# A minibinder on a SmpA/OmlA lipoprotein

The surface this binder covers is made mostly of β-strands and nearby loops, where hydrophobic side chains lie among small polar ones and exposed backbone. It belongs to a SmpA/OmlA domain-containing lipoprotein from Pseudomonadaceae.

Target sequence: MNKICVIAAALLLSACATTGGRPISQQQVEAIKPGQTTRDDLLSAFGKPLVQSKNSDGTEVLGWGYAKVGFAGSSYENQSISVIFGQDGKVVSYTTSQTANPY

The binder is an 83-residue helical miniprotein that meets the target with helices 1, 2 and 4.

Starting binder sequence: SLEDYKDRFVVIMSLIISDAIQKGYDEKKLMEILYKYVRKLEKAKSKKEILNVAKNFRNEVRKYAPIDPFYKLMLQQIINELQ

Structure prediction before any mutation:
Amino acid sequence: MNKICVIAAALLLSACATTGGRPISQQQVEAIKPGQTTRDDLLSAFGKPLVQSKNSDGTEVLGWGYAKVGFAGSSYENQSISVIFGQDGKVVSYTTSQTANPY
Amino acid sequence: SLEDYKDRFVVIMSLIISDAIQKGYDEKKLMEILYKYVRKLEKAKSKKEILNVAKNFRNEVRKYAPIDPFYKLMLQQIINELQ
């Protein structure tokens, strides 16, 4: 049991939120250079992916995400990025999503 | 680790539910499902319990909304890893 969580829980019971993943900043997304940014660069930036799918032709899809769910379902915030890597391990393309409710 | 699976699953559930809401499905019901399963996940104490939560979440969401194909892959990968 985490000692810090025990103390913090007493102070945050009325406002707790559940989170997962790492936030994905606009700066991190803007730093992605198709044809240059590598698989290892993004693993360092975003951490362990939520999904990995490697095709027989050597291409690969990795996905990452972040979520925050408010107390009693009062709100949610989430982000995702899906990245296609070529056979050379460099980014071919990517897609992002960001949602918040309420905002 | 157990905490890693919980971390991934919170994200996946949130993405699935928010996508369905943005597509116009019943927001009140979908948010009830999200919170319900976040709570169940927080209480899970084993990989088997996490697996059961994942299967039950999938089955319940399907009653109210389709699951986005990409997020469905994320969910299926967790289920496959925990089986």

All structures and binding outcomes here come from computer prediction, not from measurement. Each trial mutates the incumbent, the best design up to that point, and is judged against it. Mutations are always in the binder.

## Helix 1 and the target's strands

Q: Binder L15 rests against target N78 and S80, while binder Q22 touches and hydrogen-bonds to target T99. What do L15T and Q22S do together?

A: Predicted affinity stays about level, and the starting design remains the incumbent. T15 hydrogen-bonds to target N78, but S22 loses hold of T99. Nearby, binder S14 gains hydrogen bonding to target Y76, and binder S18 loses its bond to N78. Gains and losses may cancel, though the two mutations cannot be judged separately.

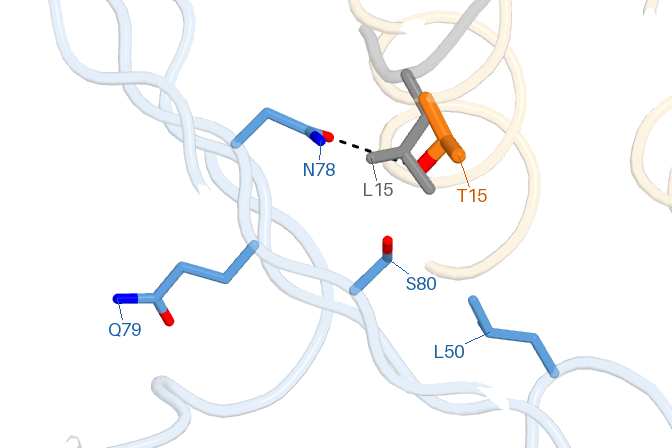
L15T near target L50, N78, Q79 and S80, with the old side chain gray, the new one orange and target residues blue. These views use one predicted model apiece and draw its polar contacts as dashes; the discussion ignores those that don't recur across predictions.

Q: Binder R8 lies against target L50, close to the like charge of target K48. How does R8Y fare?

A: Predicted affinity falls, and the mutation is dropped. Y8 contacts both K48 and L50, while binder I21 loses contact with target Y76. Removing a repulsion looks attractive, but arginine's flexible, polar side chain may suit this spot better than a ring.

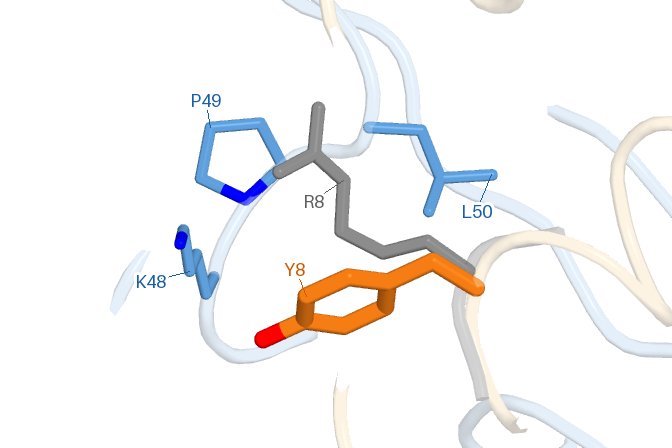
R8Y beside target K48, P49 and L50.

## Helix 4 and the margins of the site

Q: In helix 4, binder F70 sits against target V51 and S82. What follows from F70N?

A: The result is a fall in predicted affinity, so F70 stays. N70 makes no lasting contact, and binder Y71 loses its hydrogen bond to target S80. A short polar amide probably cannot replace the ring's hydrophobic cover over V51.

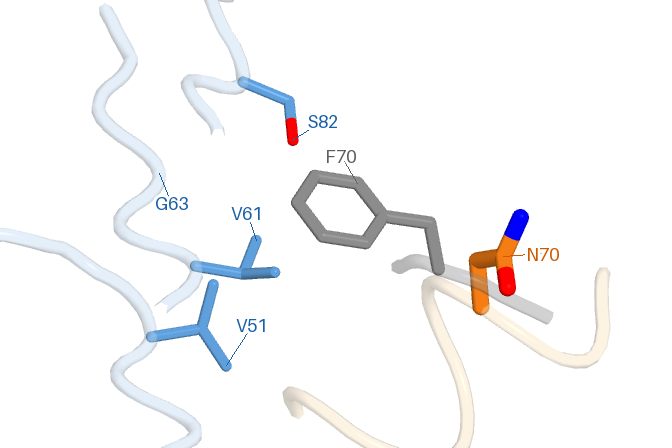
F70N with target V51, V61, G63 and S82.

Q: Binder E27, in helix 2, only grazes target N101. Does E27S make a difference?

A: Predicted affinity hardly moves, and E27 is kept. S27 has no persistent partner, although binder S18 gains a hydrogen bond to target T99. So light a contact apparently contributes little in this design.

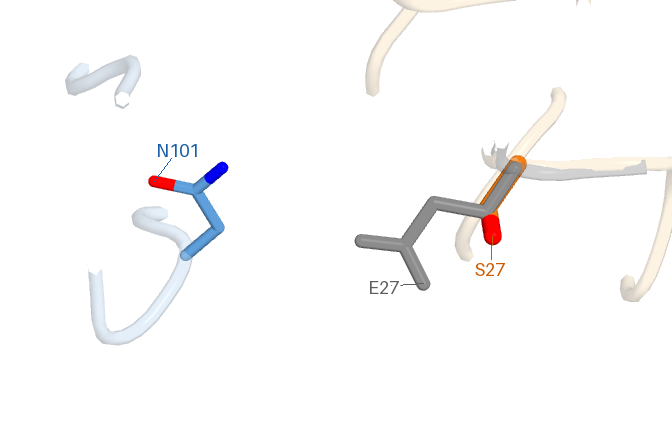
E27S near target N101.

Q: Binder I21, in helix 1, leans on target Y76. What happens with I21T?

A: There is no clear change in predicted affinity, and the incumbent stands. T21 only brushes Y76, and binder S18 again bonds to target T99. Either the isoleucine contact is minor or the new bond makes up for it.

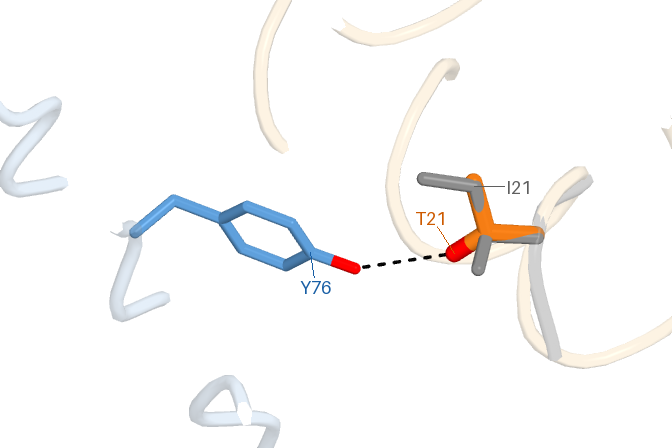
I21T beside target Y76.

Q: Binder Y71, in helix 4, hydrogen-bonds to target S80. What is the effect of Y71R?

A: Predicted affinity rises, and this design becomes the incumbent. R71 preserves the bond to S80, and the other changes lie elsewhere. Binder R8 bonds to the backbone of target L50 and no longer crowds K48, binder L73 meets target V51, and binder Y35 meets target F71. Arginine's flexibility may let the binder settle more closely.

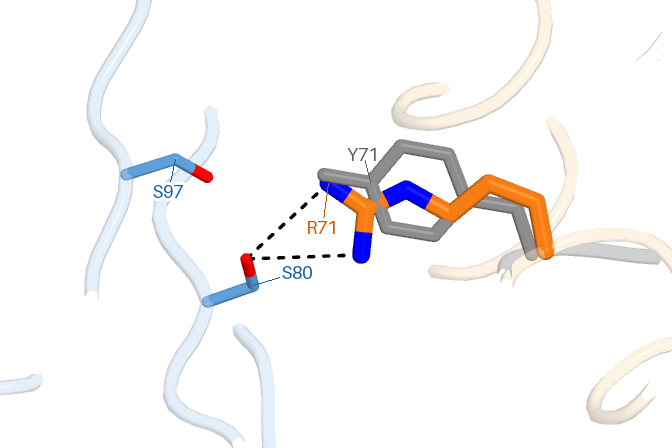
Y71R with target S80 and S97.

Q: Binder E32, in helix 2, has no regular partner on the target. What does the charge reversal E32K do?

A: It leaves predicted affinity essentially unchanged and is not adopted. K32 finds no partner either, which probably explains why its charge matters so little.

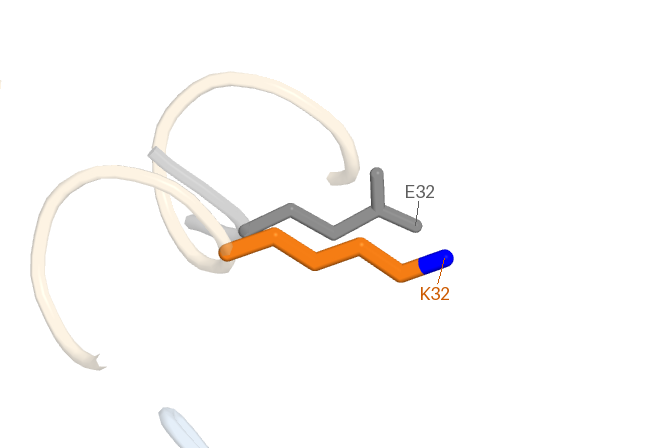
E32K, with no target residue close enough to be drawn.

## The central patch and positions away from it

Q: Binder V11 nestles among target G20, L50, G65, Y66 and A67, and binder F70 now covers target V51, V61 and S82. How do V11N and F70V fare together?

A: Predicted affinity falls sharply, and both are discarded. N11 hydrogen-bonds to the backbone of G65 and Y66 but loses A67, while V70 slips out of contact. Binder R8 also loses its bond to L50. Burying an amide may cost more than its bonds repay, and valine seems too short at position 70. The share due to each mutation is unknown.

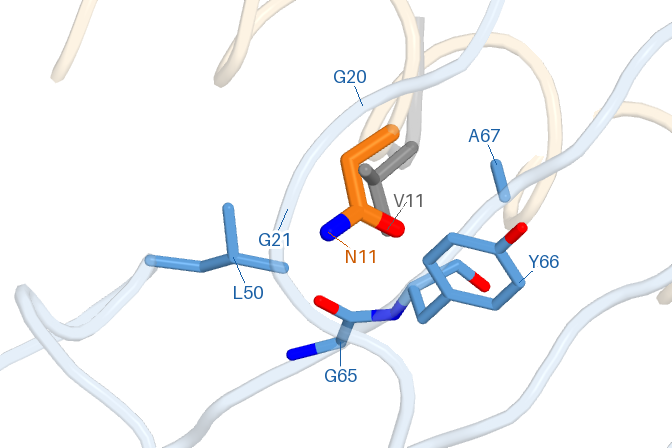
V11N among target G20, G21, L50, G65, Y66 and A67.

Q: Neither binder R39 in helix 2 nor binder I78 in helix 4 is in regular contact with the target. What comes of R39E with I78L?

A: Predicted affinity rises, and both mutations join R71 in the incumbent. The new residues also stay off the target, so contacts do not explain the gain. Altered charge or packing within the binder could contribute, but neither mutation can be credited alone.

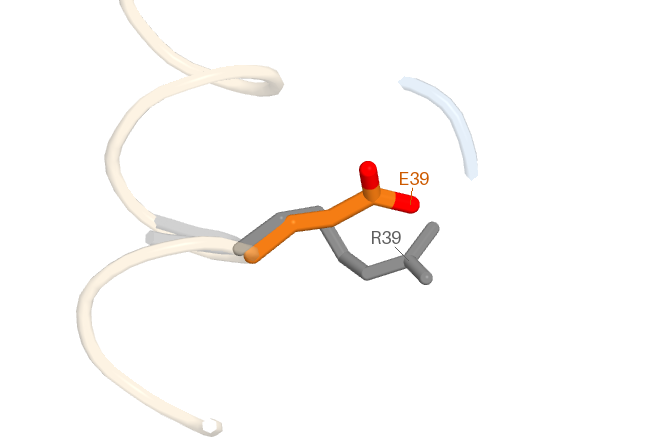
R39E, with no target residue near enough to show.

Q: Binder E32 still lies clear of the target. How does E32K behave now that E39 and L78 are present?

A: Once more, predicted affinity is about the same, and E32 stays. K32 again makes no lasting contact, suggesting that either charge is acceptable here.

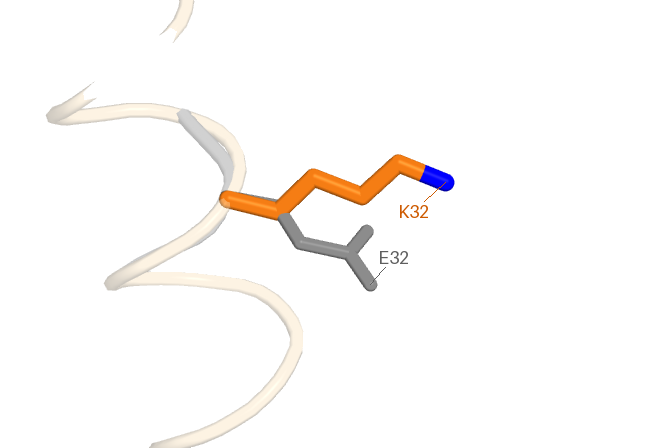
E32K in the design carrying E39 and L78, with no target residue in range.

Q: Binder D7, in helix 1, touches target G20 and hydrogen-bonds to the backbone of target G21. What does D7L do?

A: Predicted affinity falls steeply, so D7 is retained. L7 still touches G20 but cannot make the bond. Leucine probably covers polar backbone without giving it a partner, a poor exchange for aspartate's carboxylate.

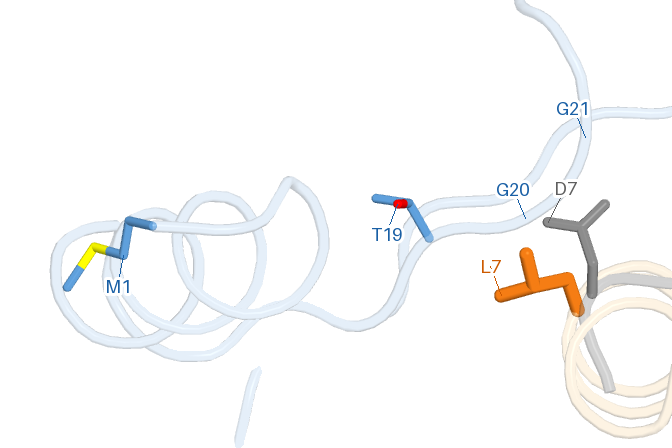
D7L near target T19, G20 and G21.

## The target's loop and the L50–V51 region

Q: Binder Y35, in helix 2, lies along the target loop at F71, A72 and G73. What is the outcome of Y35F?

A: Predicted affinity holds steady, and the incumbent is unchanged. F35 keeps A72 and G73 but loses F71. Neither that contact nor the tyrosine hydroxyl appears to add much.

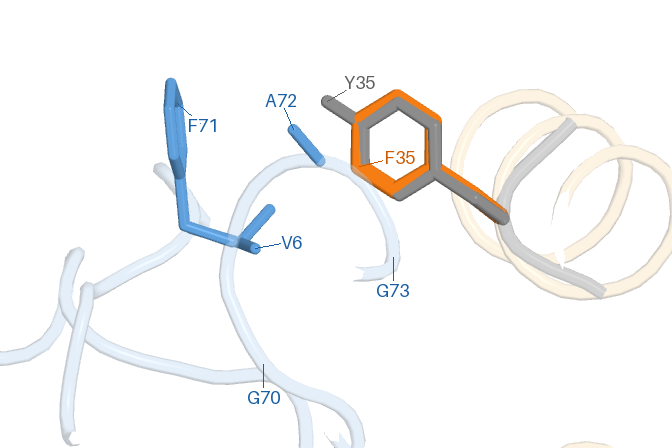
Y35F beside target G70, F71, A72 and G73.

Q: Binder M74, in helix 4, lies over target L50 and V51. What happens with M74K?

A: A large fall in predicted affinity keeps M74 in place. K74 retains only V51, and binder F70 loses target V51 and V61. Lysine resembles methionine in length, but its charged tip is probably costly to bury here and seems to unsettle neighboring contacts.

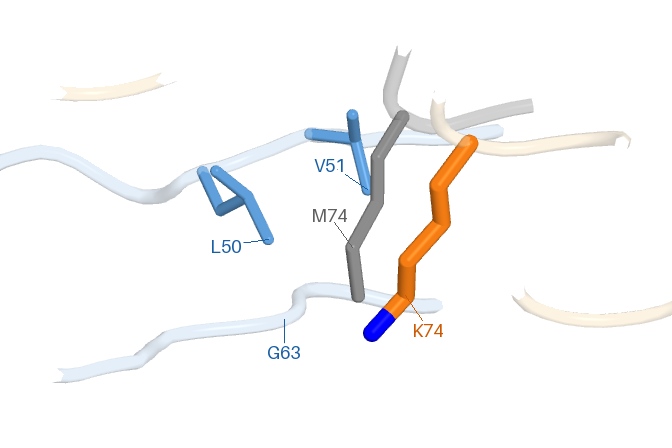
M74K with target L50, V51 and G63.

Q: Binder Y5, in helix 1, makes no consistent contact with the target. Does Y5F matter?

A: Predicted affinity shows no real shift, and Y5 is kept. F5 also stays out of the interface, so the missing hydroxyl presumably costs no interaction with the target.

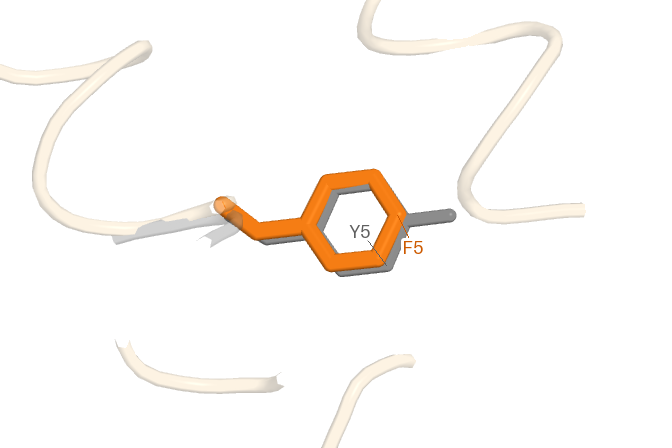
Y5F, with no target residue close enough to appear.

Q: Binder R8 now hydrogen-bonds to the backbone of target L50, and binder Q22 rests on target T99. What do R8I and Q22N do together?

A: Predicted affinity falls, and neither is carried forward. I8 touches target K48 and L50 without the backbone bond, and N22 hardly reaches T99. Either could be responsible, though the earlier R8Y result also suggests that added nonpolar contact is a poor substitute for arginine.

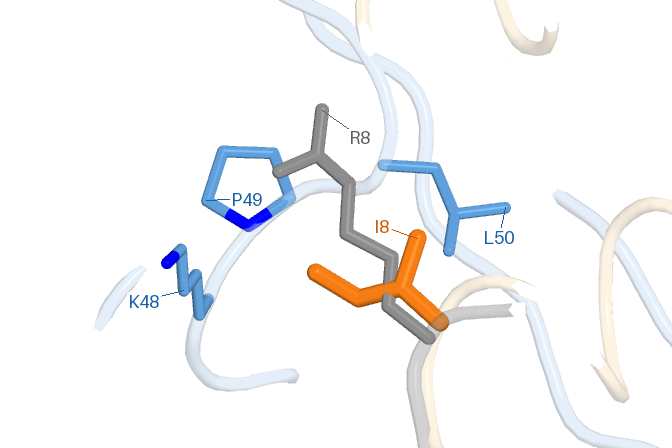
R8I beside target K48, P49 and L50.

Q: Binder Y35 still contacts target F71, A72 and G73. How does Y35D fare?

A: Predicted affinity is much as before, so the incumbent stands. D35 has no stable contact with the loop. Losing the whole ring at so little cost suggests that its contacts bring little net benefit.

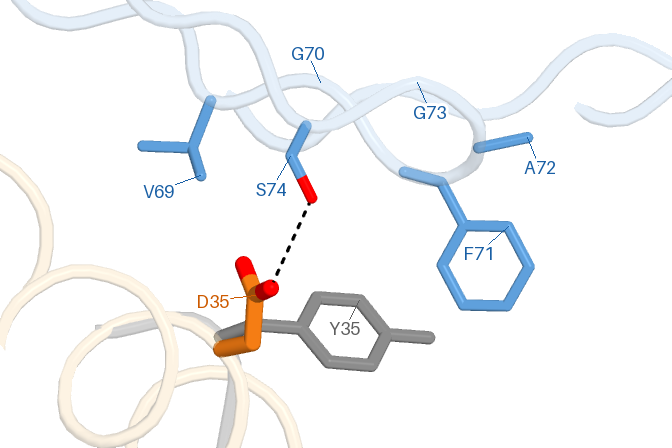
Y35D near target V69, G70, F71, A72, G73 and S74.

Q: With binder Y35 against the same target residues, F71, A72 and G73, what does Y35G do?

A: Predicted affinity rises, and G35 enters the incumbent. It only skims A72 and G73, but other helix 2 residues gain contacts: binder E27 hydrogen-bonds to target N101, binder M31 trades target G73 for S75, and binder L34 meets target Y76. Meanwhile, binder I21 loses Y76 and binder D7 loses its bond to target G21. Glycine often destabilizes helices, but here the lack of a side chain may let helix 2 settle in a way that tyrosine, phenylalanine and aspartate do not.

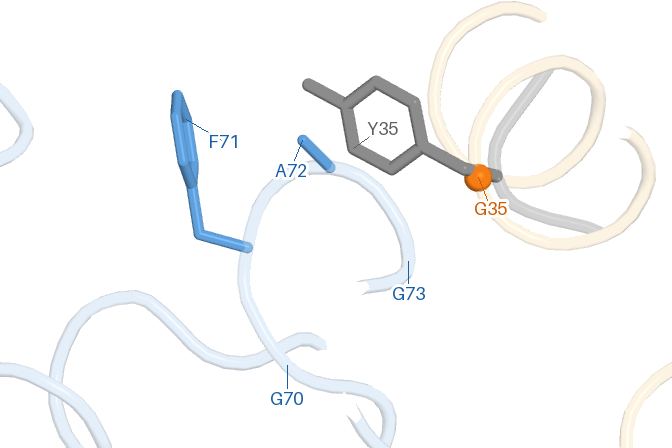
Y35G beside target G70, F71, A72 and G73.

## The whole interface

The best design overall carries Y35G, R39E, Y71R and I78L. Its predicted affinity is far above that of the starting binder, and its interface is modelled with confidence.

Final binder sequence: SLEDYKDRFVVIMSLIISDAIQKGYDEKKLMEILGKYVEKLEKAKSKKEILNVAKNFRNEVRKYAPIDPFRKLMLQQLINELQ

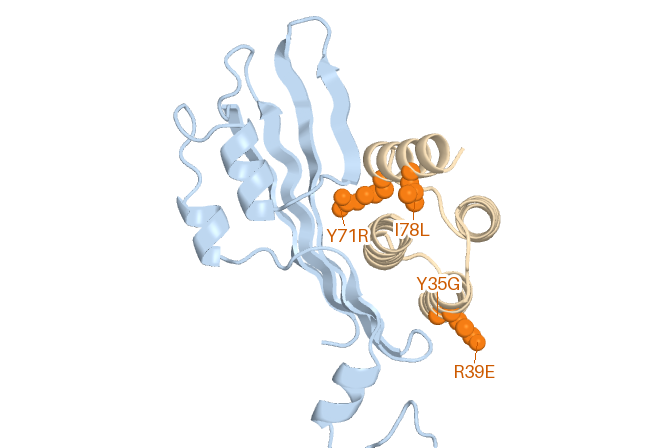
The final complex, with the target pale blue, the binder pale orange and side chains that differ from the start shown as orange spheres.

The predictions favor hydrophobic cover over target L50, V51 and V61, supplied by binder M74 and F70 with help from L73. Lysine at position 74 and asparagine at 70 are disfavored. Binder V11 fills the space among target G20, L50 and G65 to A67. A small nonpolar residue looks suitable there, although its replacement is tested only alongside F70V.

Around this core, the predictions favor polar side chains: aspartate over leucine at binder position 7, arginine over tyrosine and perhaps isoleucine at 8, and arginine over tyrosine at 71. The hydrogen bonds these residues make in earlier designs are not persistent in the final model, so they may be only part of the explanation. That model does show binder S14 and S18 bonding to target N78, E42 to target T18, and Q77 to the backbone of target Q52, though none of these binder positions is mutated.

Beside the target's F71 to G73 loop, glycine is the favored residue at binder position 35, with binder M31 and L34 resting on target Y76. E39 and L78 are favored as a pair, while binder positions 5, 21, 27 and 32 tolerate the substitutions tried. Above all, the predictions argue against putting charge into the hydrophobic patch, shrinking its cover, or replacing the aspartate beside target G20 and G21 with a nonpolar side chain.